The target is ribonuclease VapC from Halobacteria: MFVDTNALFAYFYRGSSQHDEARVAIEAIGDGELPYNPLVTNQYVLDEVVTLLLSRADCRAAHEALETILNEPTFRVLDVSPGLVEHAIEQFRRYDDQAISLTDHVIAVQADERGIDHLFTYDGDFRTFGITVVPHSA

The starting binder is a nanobody, numbered sequentially along its chain: QVQLVESGGGLVQAGDSLRLSCAASGRTLDVPLMGWFRQAPGKERERVASIAVVLGETDYADSVKGRFTISRDNAKRTLYLQMNTLKPEDTAVYYCAARDLRKNDYWGQGTQVTVSS

Here is the predicted structure of the unmutated complex.
């Protein structure tokens, strides 16, 4: 299962309205109770989450999130290659009528290339790419 | 502690439908996984269906896939099993189950479903 910035932010930021839900889901995945171990993300998402925690929470929260994502077996951080970025830019150009970030295009292209068909996000716009969004209420 | 109470069982004819309910109470906030199990006389308890409470993802035993639907009403903290096209082999005691983040299992008392031919 791929995981995006807003789901990880919900997990690490106790002030998030989705924090308790994200915590229950991610801890159950990490403990092997749910079948989605590891949670896959990439270097762009890592940058965004840490940056957002610096801005919206504090320096300690951002450093703890960085160490958790890099060191816990629950998470796997993929590289973002130049070829992946080129493919995402091509897709971004095709979706010229939608406010979808380039990072979101990178996630969608990388998930497809890796055969990852589920995305943990609170952003339902990802359904545009044909990926299964969880939670289904998003 | 989580308490689970099943209802909706009964005697039906083959081809009929039933809906089972499971009322959950107590400390339900830390319950990532719920499901329905069944046990026929002289057999082991088997998983029928499960739901990831937060994610909404479901899984079914092959014997019930396409006929049974698990769902949850989060506001009422109620788990459902809609059983369509019932067969005599579906005859069993049906149990609601939950697993918390500490890997404790909670079981209801069960509800009898009997399907006559």
């Amino acid at each position: 299962m791929f995981v995006d910035t807003n789901a990880l932010f919900a997990y690490f930021y106790r002030g998030s309205s989705q924090h308790d839900e994200a915590r229950v889901a991610i801890e159950a995945i990490g403990d092997g109770e749910l079948p989605y171990n590891p949670l896959v993300t990439n270097q762009y998402v890592l940058d965004e989450v840490v940056t957002l925690l610096l801005s919206r929470a504090d320096c300690r929260a951002a450093h703890e999130a960085l160490e958790t994502i890099l060191n816990e077996p629950t998470f796997r951080v993929l590289d973002v290659s130049p070829g992946l970025v080129e493919h995402a830019i091509e897709q971004f150009r095709r979706y010229d009528d939608q406010a979808i970030s380039l990072t979101d295009h990178v996630i969608a292209v990388q998930a497809d290339e890796r055969g990852i068909d589920h995305l943990f996000t609170y952003d339902g716009d990802f359904r545009t790419f044909g990926i299964t969004v969880v939670p289904h209420s998003a | 502690q989580v308490q689970l109470v099943e209802s909706g069982g009964g005697l039906v004819q083959a081809g009929d439908s039933l809906r089972l309910s499971c009322a959950a109470s107590g400390r339900t906030l830390d319950v990532p996984l719920m499901g329905w199990f069944r046990q026929a006389p002289g057999k082991e308890r088997e998983r029928v269906a499960s739901i990831a409470v937060v994610l909404g993802e479901t899984d079914y035993a092959d014997s019930v896939k396409g006929r049974f639907t698990i769902s949850r009403d989060n506001a009422k903290r109620t788990l459902y099993l809609q059983m369509n096209t019932l067969k005599p082999e579906d005859t069993a005691v049906y149990y609601c189950a939950a697993r918390d983040l500490r890997k404790n299992d909670y079981w209801g008392q069960g509800t009898q479903v009997t399907v006559s031919s």

Every structure and outcome here comes from computation, and no affinity has been measured.

## Round 1: R99D

Would R99D be a step backward for this binder? Yes, predicted binding worsens sharply. R99, in the binder's CDR3 loop, lies against the target's E33 and forms a salt bridge with it. With aspartate there, no reliable binding pose emerges. A likely reason is that the substitution puts one negative charge beside another.

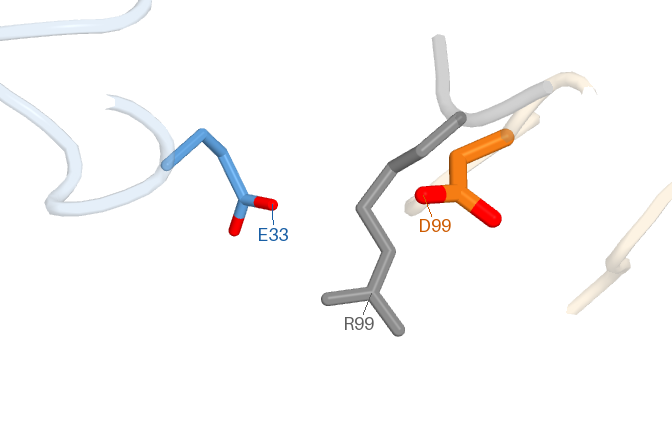
R99D is overlaid on the earlier pose near target E33, with the old side chain gray, the new one orange and the target blue. These views use one predicted model apiece and draw its polar contacts as dashes; the text follows the consensus of the predictions, so the two can differ.

## Round 2: L101R

Does L101R deserve priority among binders to make? No, its predicted binding falls steeply. L101 in CDR3 rests on V24, E27 and A28 of a target helix, while the arginine variant cannot be placed with confidence. A long, charged side chain probably suits this largely nonpolar patch poorly, even with E27 nearby.

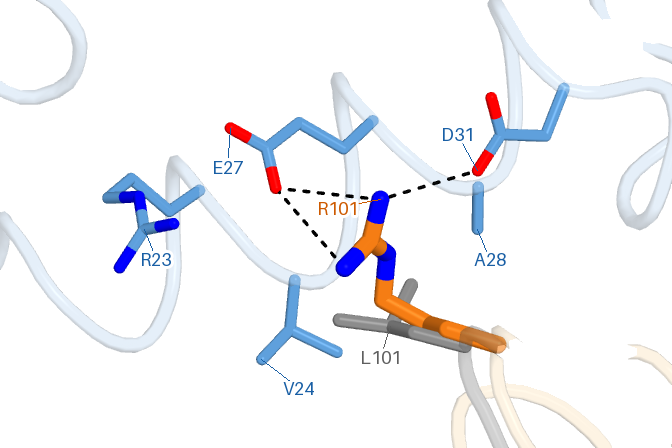
L101R is shown with target R23, V24, E27, A28 and D31.

## Round 3: E57L

How does binding shift, if at all, with E57L? It is predicted to shift downward. E57 in CDR2 touches the target's Y36, V134 and H136, and hydrogen-bonds to H118 and H136. A leucine side chain cannot make those bonds, which may be why this variant has no dependable pose.

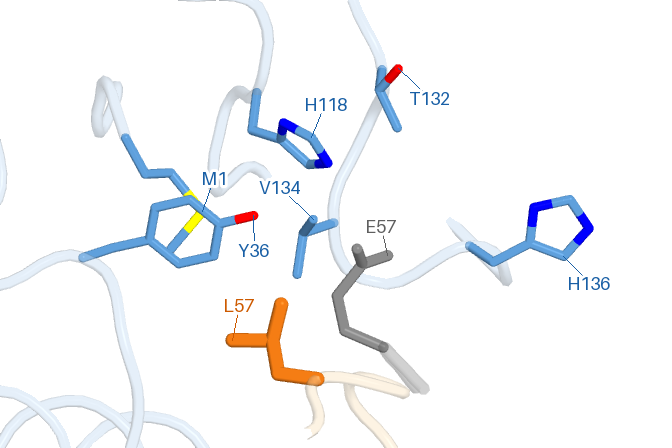
E57L is shown with target residues including Y36, H118, V134 and H136.

## Round 4: A52G

How does the A52G variant bind compared with the best design so far? Far more weakly, according to the prediction. The methyl group of A52 in CDR2 meets the target's L34, and without it the binder's placement becomes uncertain. Glycine plausibly costs a hydrophobic contact and loosens the backbone too.

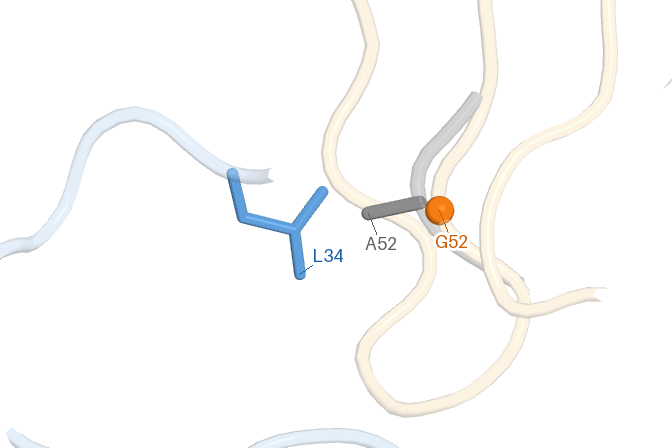
A52G is overlaid on the earlier pose beside target L34.

## Round 5: L33N

Would L33N set the binder back? Yes, computed binding worsens. The binder's L33, in CDR1, only grazes the target's E33 and L34, yet the asparagine variant finds no convincing pose. Such faint contacts explain little, though a nonpolar residue here may help support the binder's loops. The starting sequence remains the best design so far.

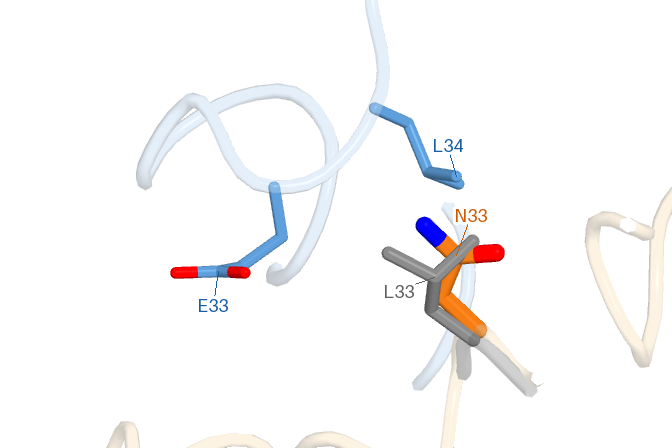
The binder's L33N is shown with target E33 and L34.

## Round 6: L55F

Is L55F one to prioritize? Yes, predicted binding rises. L55 in CDR2 sits among the target's A25, Y36, F120 and V134, with a backbone-to-backbone hydrogen bond to H136. Phenylalanine keeps all of this and also reaches the target's M1 and I29. The larger ring appears to fill this hydrophobic pocket more completely. L55F is carried forward.

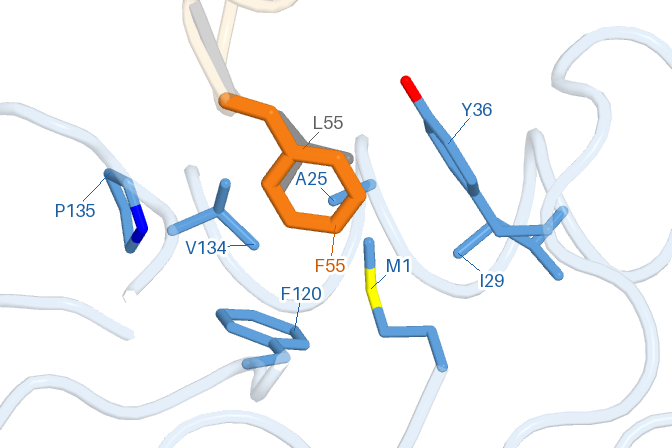
L55F is shown among target M1, A25, I29, Y36, F120, V134 and P135.

## Round 7: G56N

Does G56N move binding either way? No, the prediction stays about level with the L55F design. Glycine and asparagine at this CDR2 position both just brush the target's H136. Nearby, the binder's F55 gains contact with target P135 and its E57 loses contact with target V134, with no evident net benefit. G56 stays.

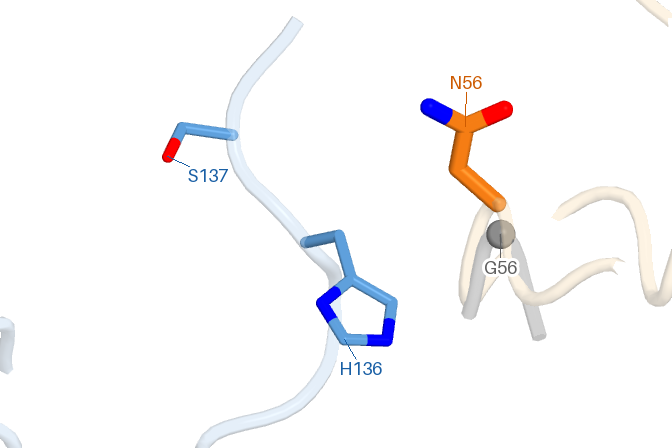
G56N is shown beside target H136 and S137.

## Round 8: L33V

How does L33V compare with the best design so far? It is expected to bind about equally well. Where leucine skims the target's E33 and L34, valine settles against L34, but the closer contact brings no clear gain. Together with L33N, this suggests that nonpolar character matters more here than exact shape. The binder keeps L33.

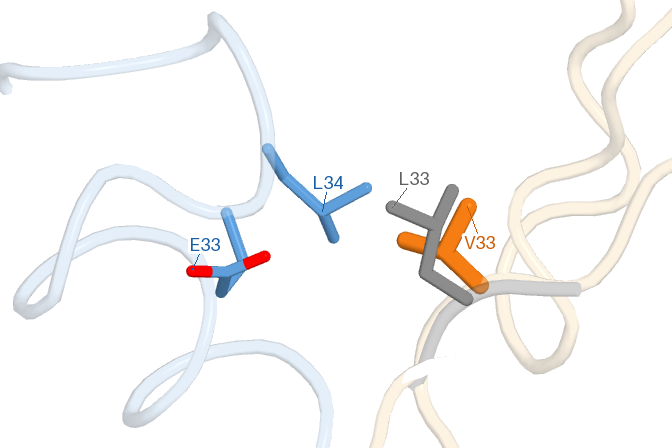
The binder's L33V is shown with target E33 and L34.

## Round 9: D100N and L101F

Would D100N with L101F be a step backward? Yes, a large one in predicted binding. Beforehand, the binder's D100 has no lasting contact with the target, while L101 lies on target V24, E27 and A28. Afterward, there is no trustworthy pose. The contacts make position 101 the likelier cause, but this round cannot separate the substitutions.

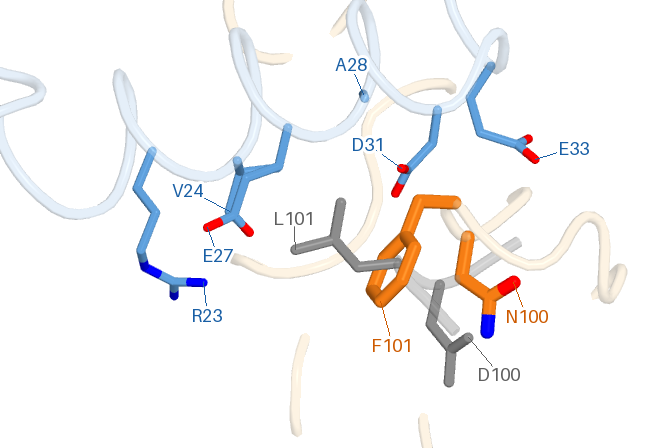
D100N and L101F are shown with target R23, V24, E27, A28, D31 and E33.

## Round 10: R99W and L101N

Should R99W with L101N move up the queue? No, modelled binding drops a long way, and the complex has no clear arrangement. Tryptophan cannot reproduce R99's salt bridge to target E33, and asparagine puts a polar amide where leucine covers target V24, E27 and A28. Either substitution, or both, could be responsible.

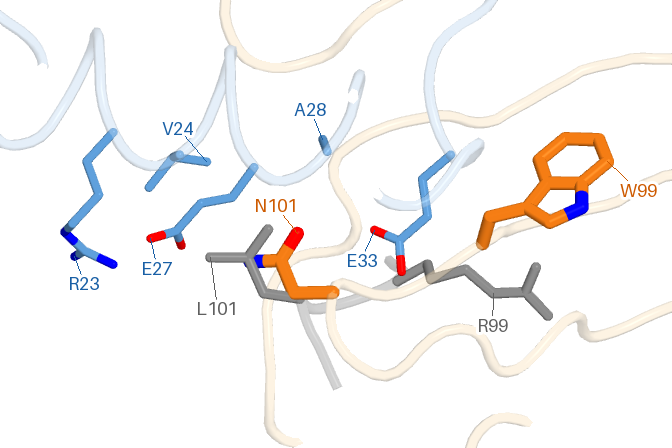
R99W and L101N are shown with target R23, V24, E27, A28 and E33.

## Round 11: L101F

Which way, if any, does binding shift with L101F alone? The prediction shifts far downward. Leucine's fit against target V24, E27 and A28 again gives way to an uncertain pose, so L101F can cause a loss like that of round 9 without D100N. Being hydrophobic is apparently not enough: this helix surface seems to prefer leucine's size and shape to a rigid ring.

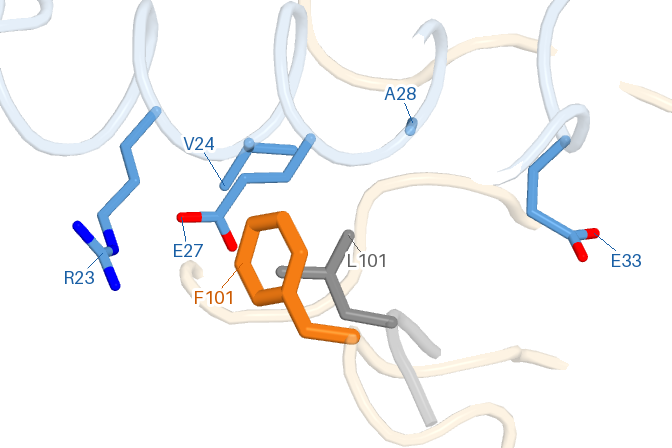
L101F is shown with target R23, V24, E27, A28 and E33.

## Round 12: A52I

How does A52I compare with the best design so far, still the L55F variant? It is predicted to bind more tightly. Alanine and isoleucine both contact the target's L34, but isoleucine offers it more nonpolar surface. That reading fits the trend at this position, with glycine below alanine and isoleucine above it. A52I joins L55F.

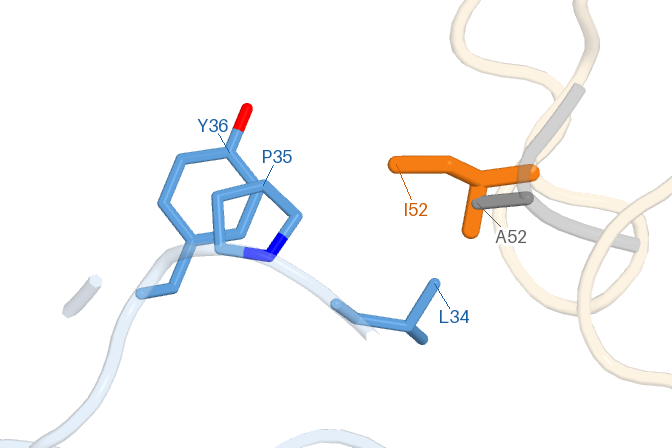
A52I is shown beside target L34, P35 and Y36.

## Round 13: E57Q

Would E57Q cost this binder ground? Yes, predicted binding is much worse. Glutamine retains the hydrogen bonds to target H118 and H136, still lies against V134 and H136, and even adds a hydrogen bond to Y36. The contacts therefore do not explain the loss. Both E57Q and E57L remove a negative charge, which hints that the charge itself matters beside these histidines.

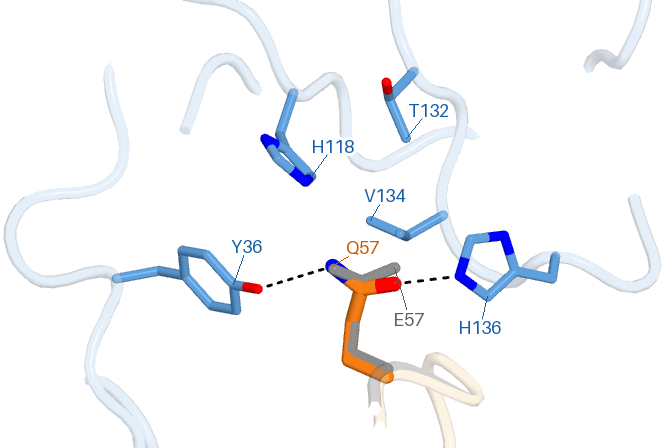
E57Q is shown with target Y36, H118, T132, V134 and H136.

## Round 14: I52V and F55R

Is I52V with F55R worth prioritizing? No, computed binding falls heavily, leaving no credible pose. Valine shortens the side chain that meets target L34. Arginine brings a charge to where F55 nestles among target M1, A25, I29, F120 and V134. Burying that charge seems the greater penalty, although neither substitution is tested alone. I52 and F55 stay.

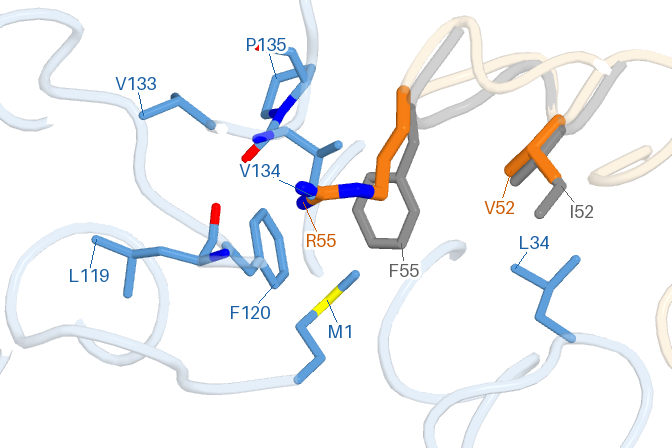
I52V and F55R are overlaid on the earlier pose, with target residues including M1, L34, F120 and V134.

## Round 15: P32Y and R99S

How does binding respond, if at all, to P32Y with R99S? It is predicted to shift upward. P32 in CDR1 touches the target's V24 and A28. Tyrosine gives up V24, keeps A28, and extends to E33 and L34, hydrogen-bonding to E33. Meanwhile, serine at binder position 99 loses the salt bridge to E33 and makes no consistent target contact.

That bridge is thus dispensable in this setting, perhaps because Y32 takes over at E33 and the small serine leaves it room. Neither substitution can be credited alone, and both are kept.

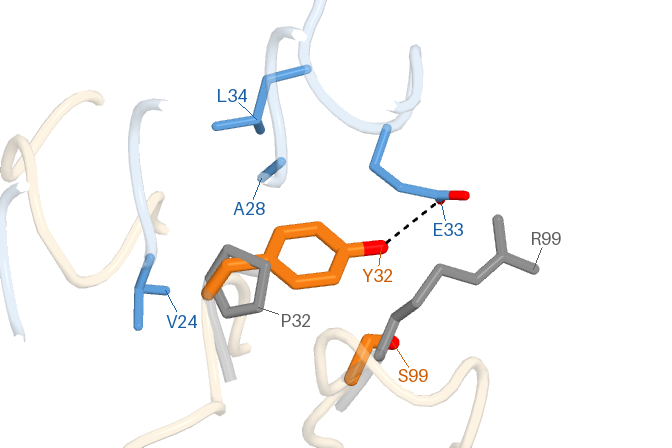
P32Y and R99S are shown with target V24, A28, E33 and L34.

## What this target wants

The best design overall carries P32Y, A52I, L55F and R99S: QVQLVESGGGLVQAGDSLRLSCAASGRTLDVYLMGWFRQAPGKERERVASIIVVFGETDYADSVKGRFTISRDNAKRTLYLQMNTLKPEDTAVYYCAASDLRKNDYWGQGTQVTVSS

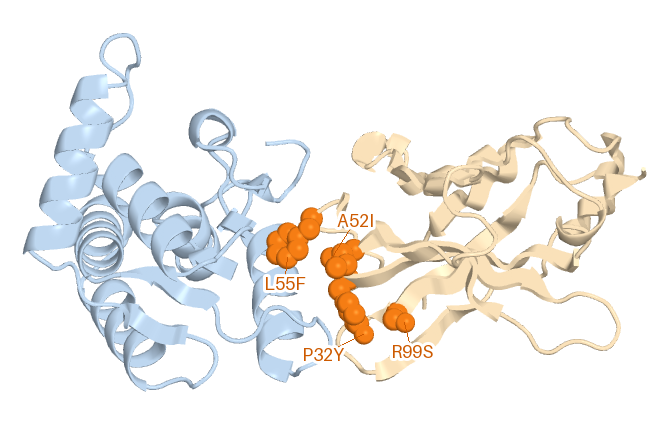
The final complex shows the target in pale blue and the binder in pale orange, with side chains that differ from the start as orange spheres.

This design is predicted to bind far better than the starting nanobody, with moderate confidence in the modelled interface.

In CDR2, the predictions favor substantial hydrophobic side chains: phenylalanine at 55 for the pocket formed by target M1, A25, I29, Y36, F120 and V134, and isoleucine at 52 against target L34 and Y36. They also favor glutamate at 57, beside target H118 and H136. In CDR3, leucine at 101 suits the target helix better than any replacement tried. Around target E33, they prefer tyrosine at binder position 32 paired with serine at 99.

The binder's D30 and K103 form salt bridges to target R23 and E33, respectively, and its V54 rests on target E21, V24 and A25. These binder positions are never varied, so their preferences remain open.

The predictions argue against aspartate at 99, glycine at 52, asparagine at 33, arginine or phenylalanine at 101, losing the negative charge at 57 and, probably, placing a charge at 55. Added bulk has to match the local surface: the same leucine-to-phenylalanine substitution is favored in the pocket at 55 and strongly disfavored against the helix at 101.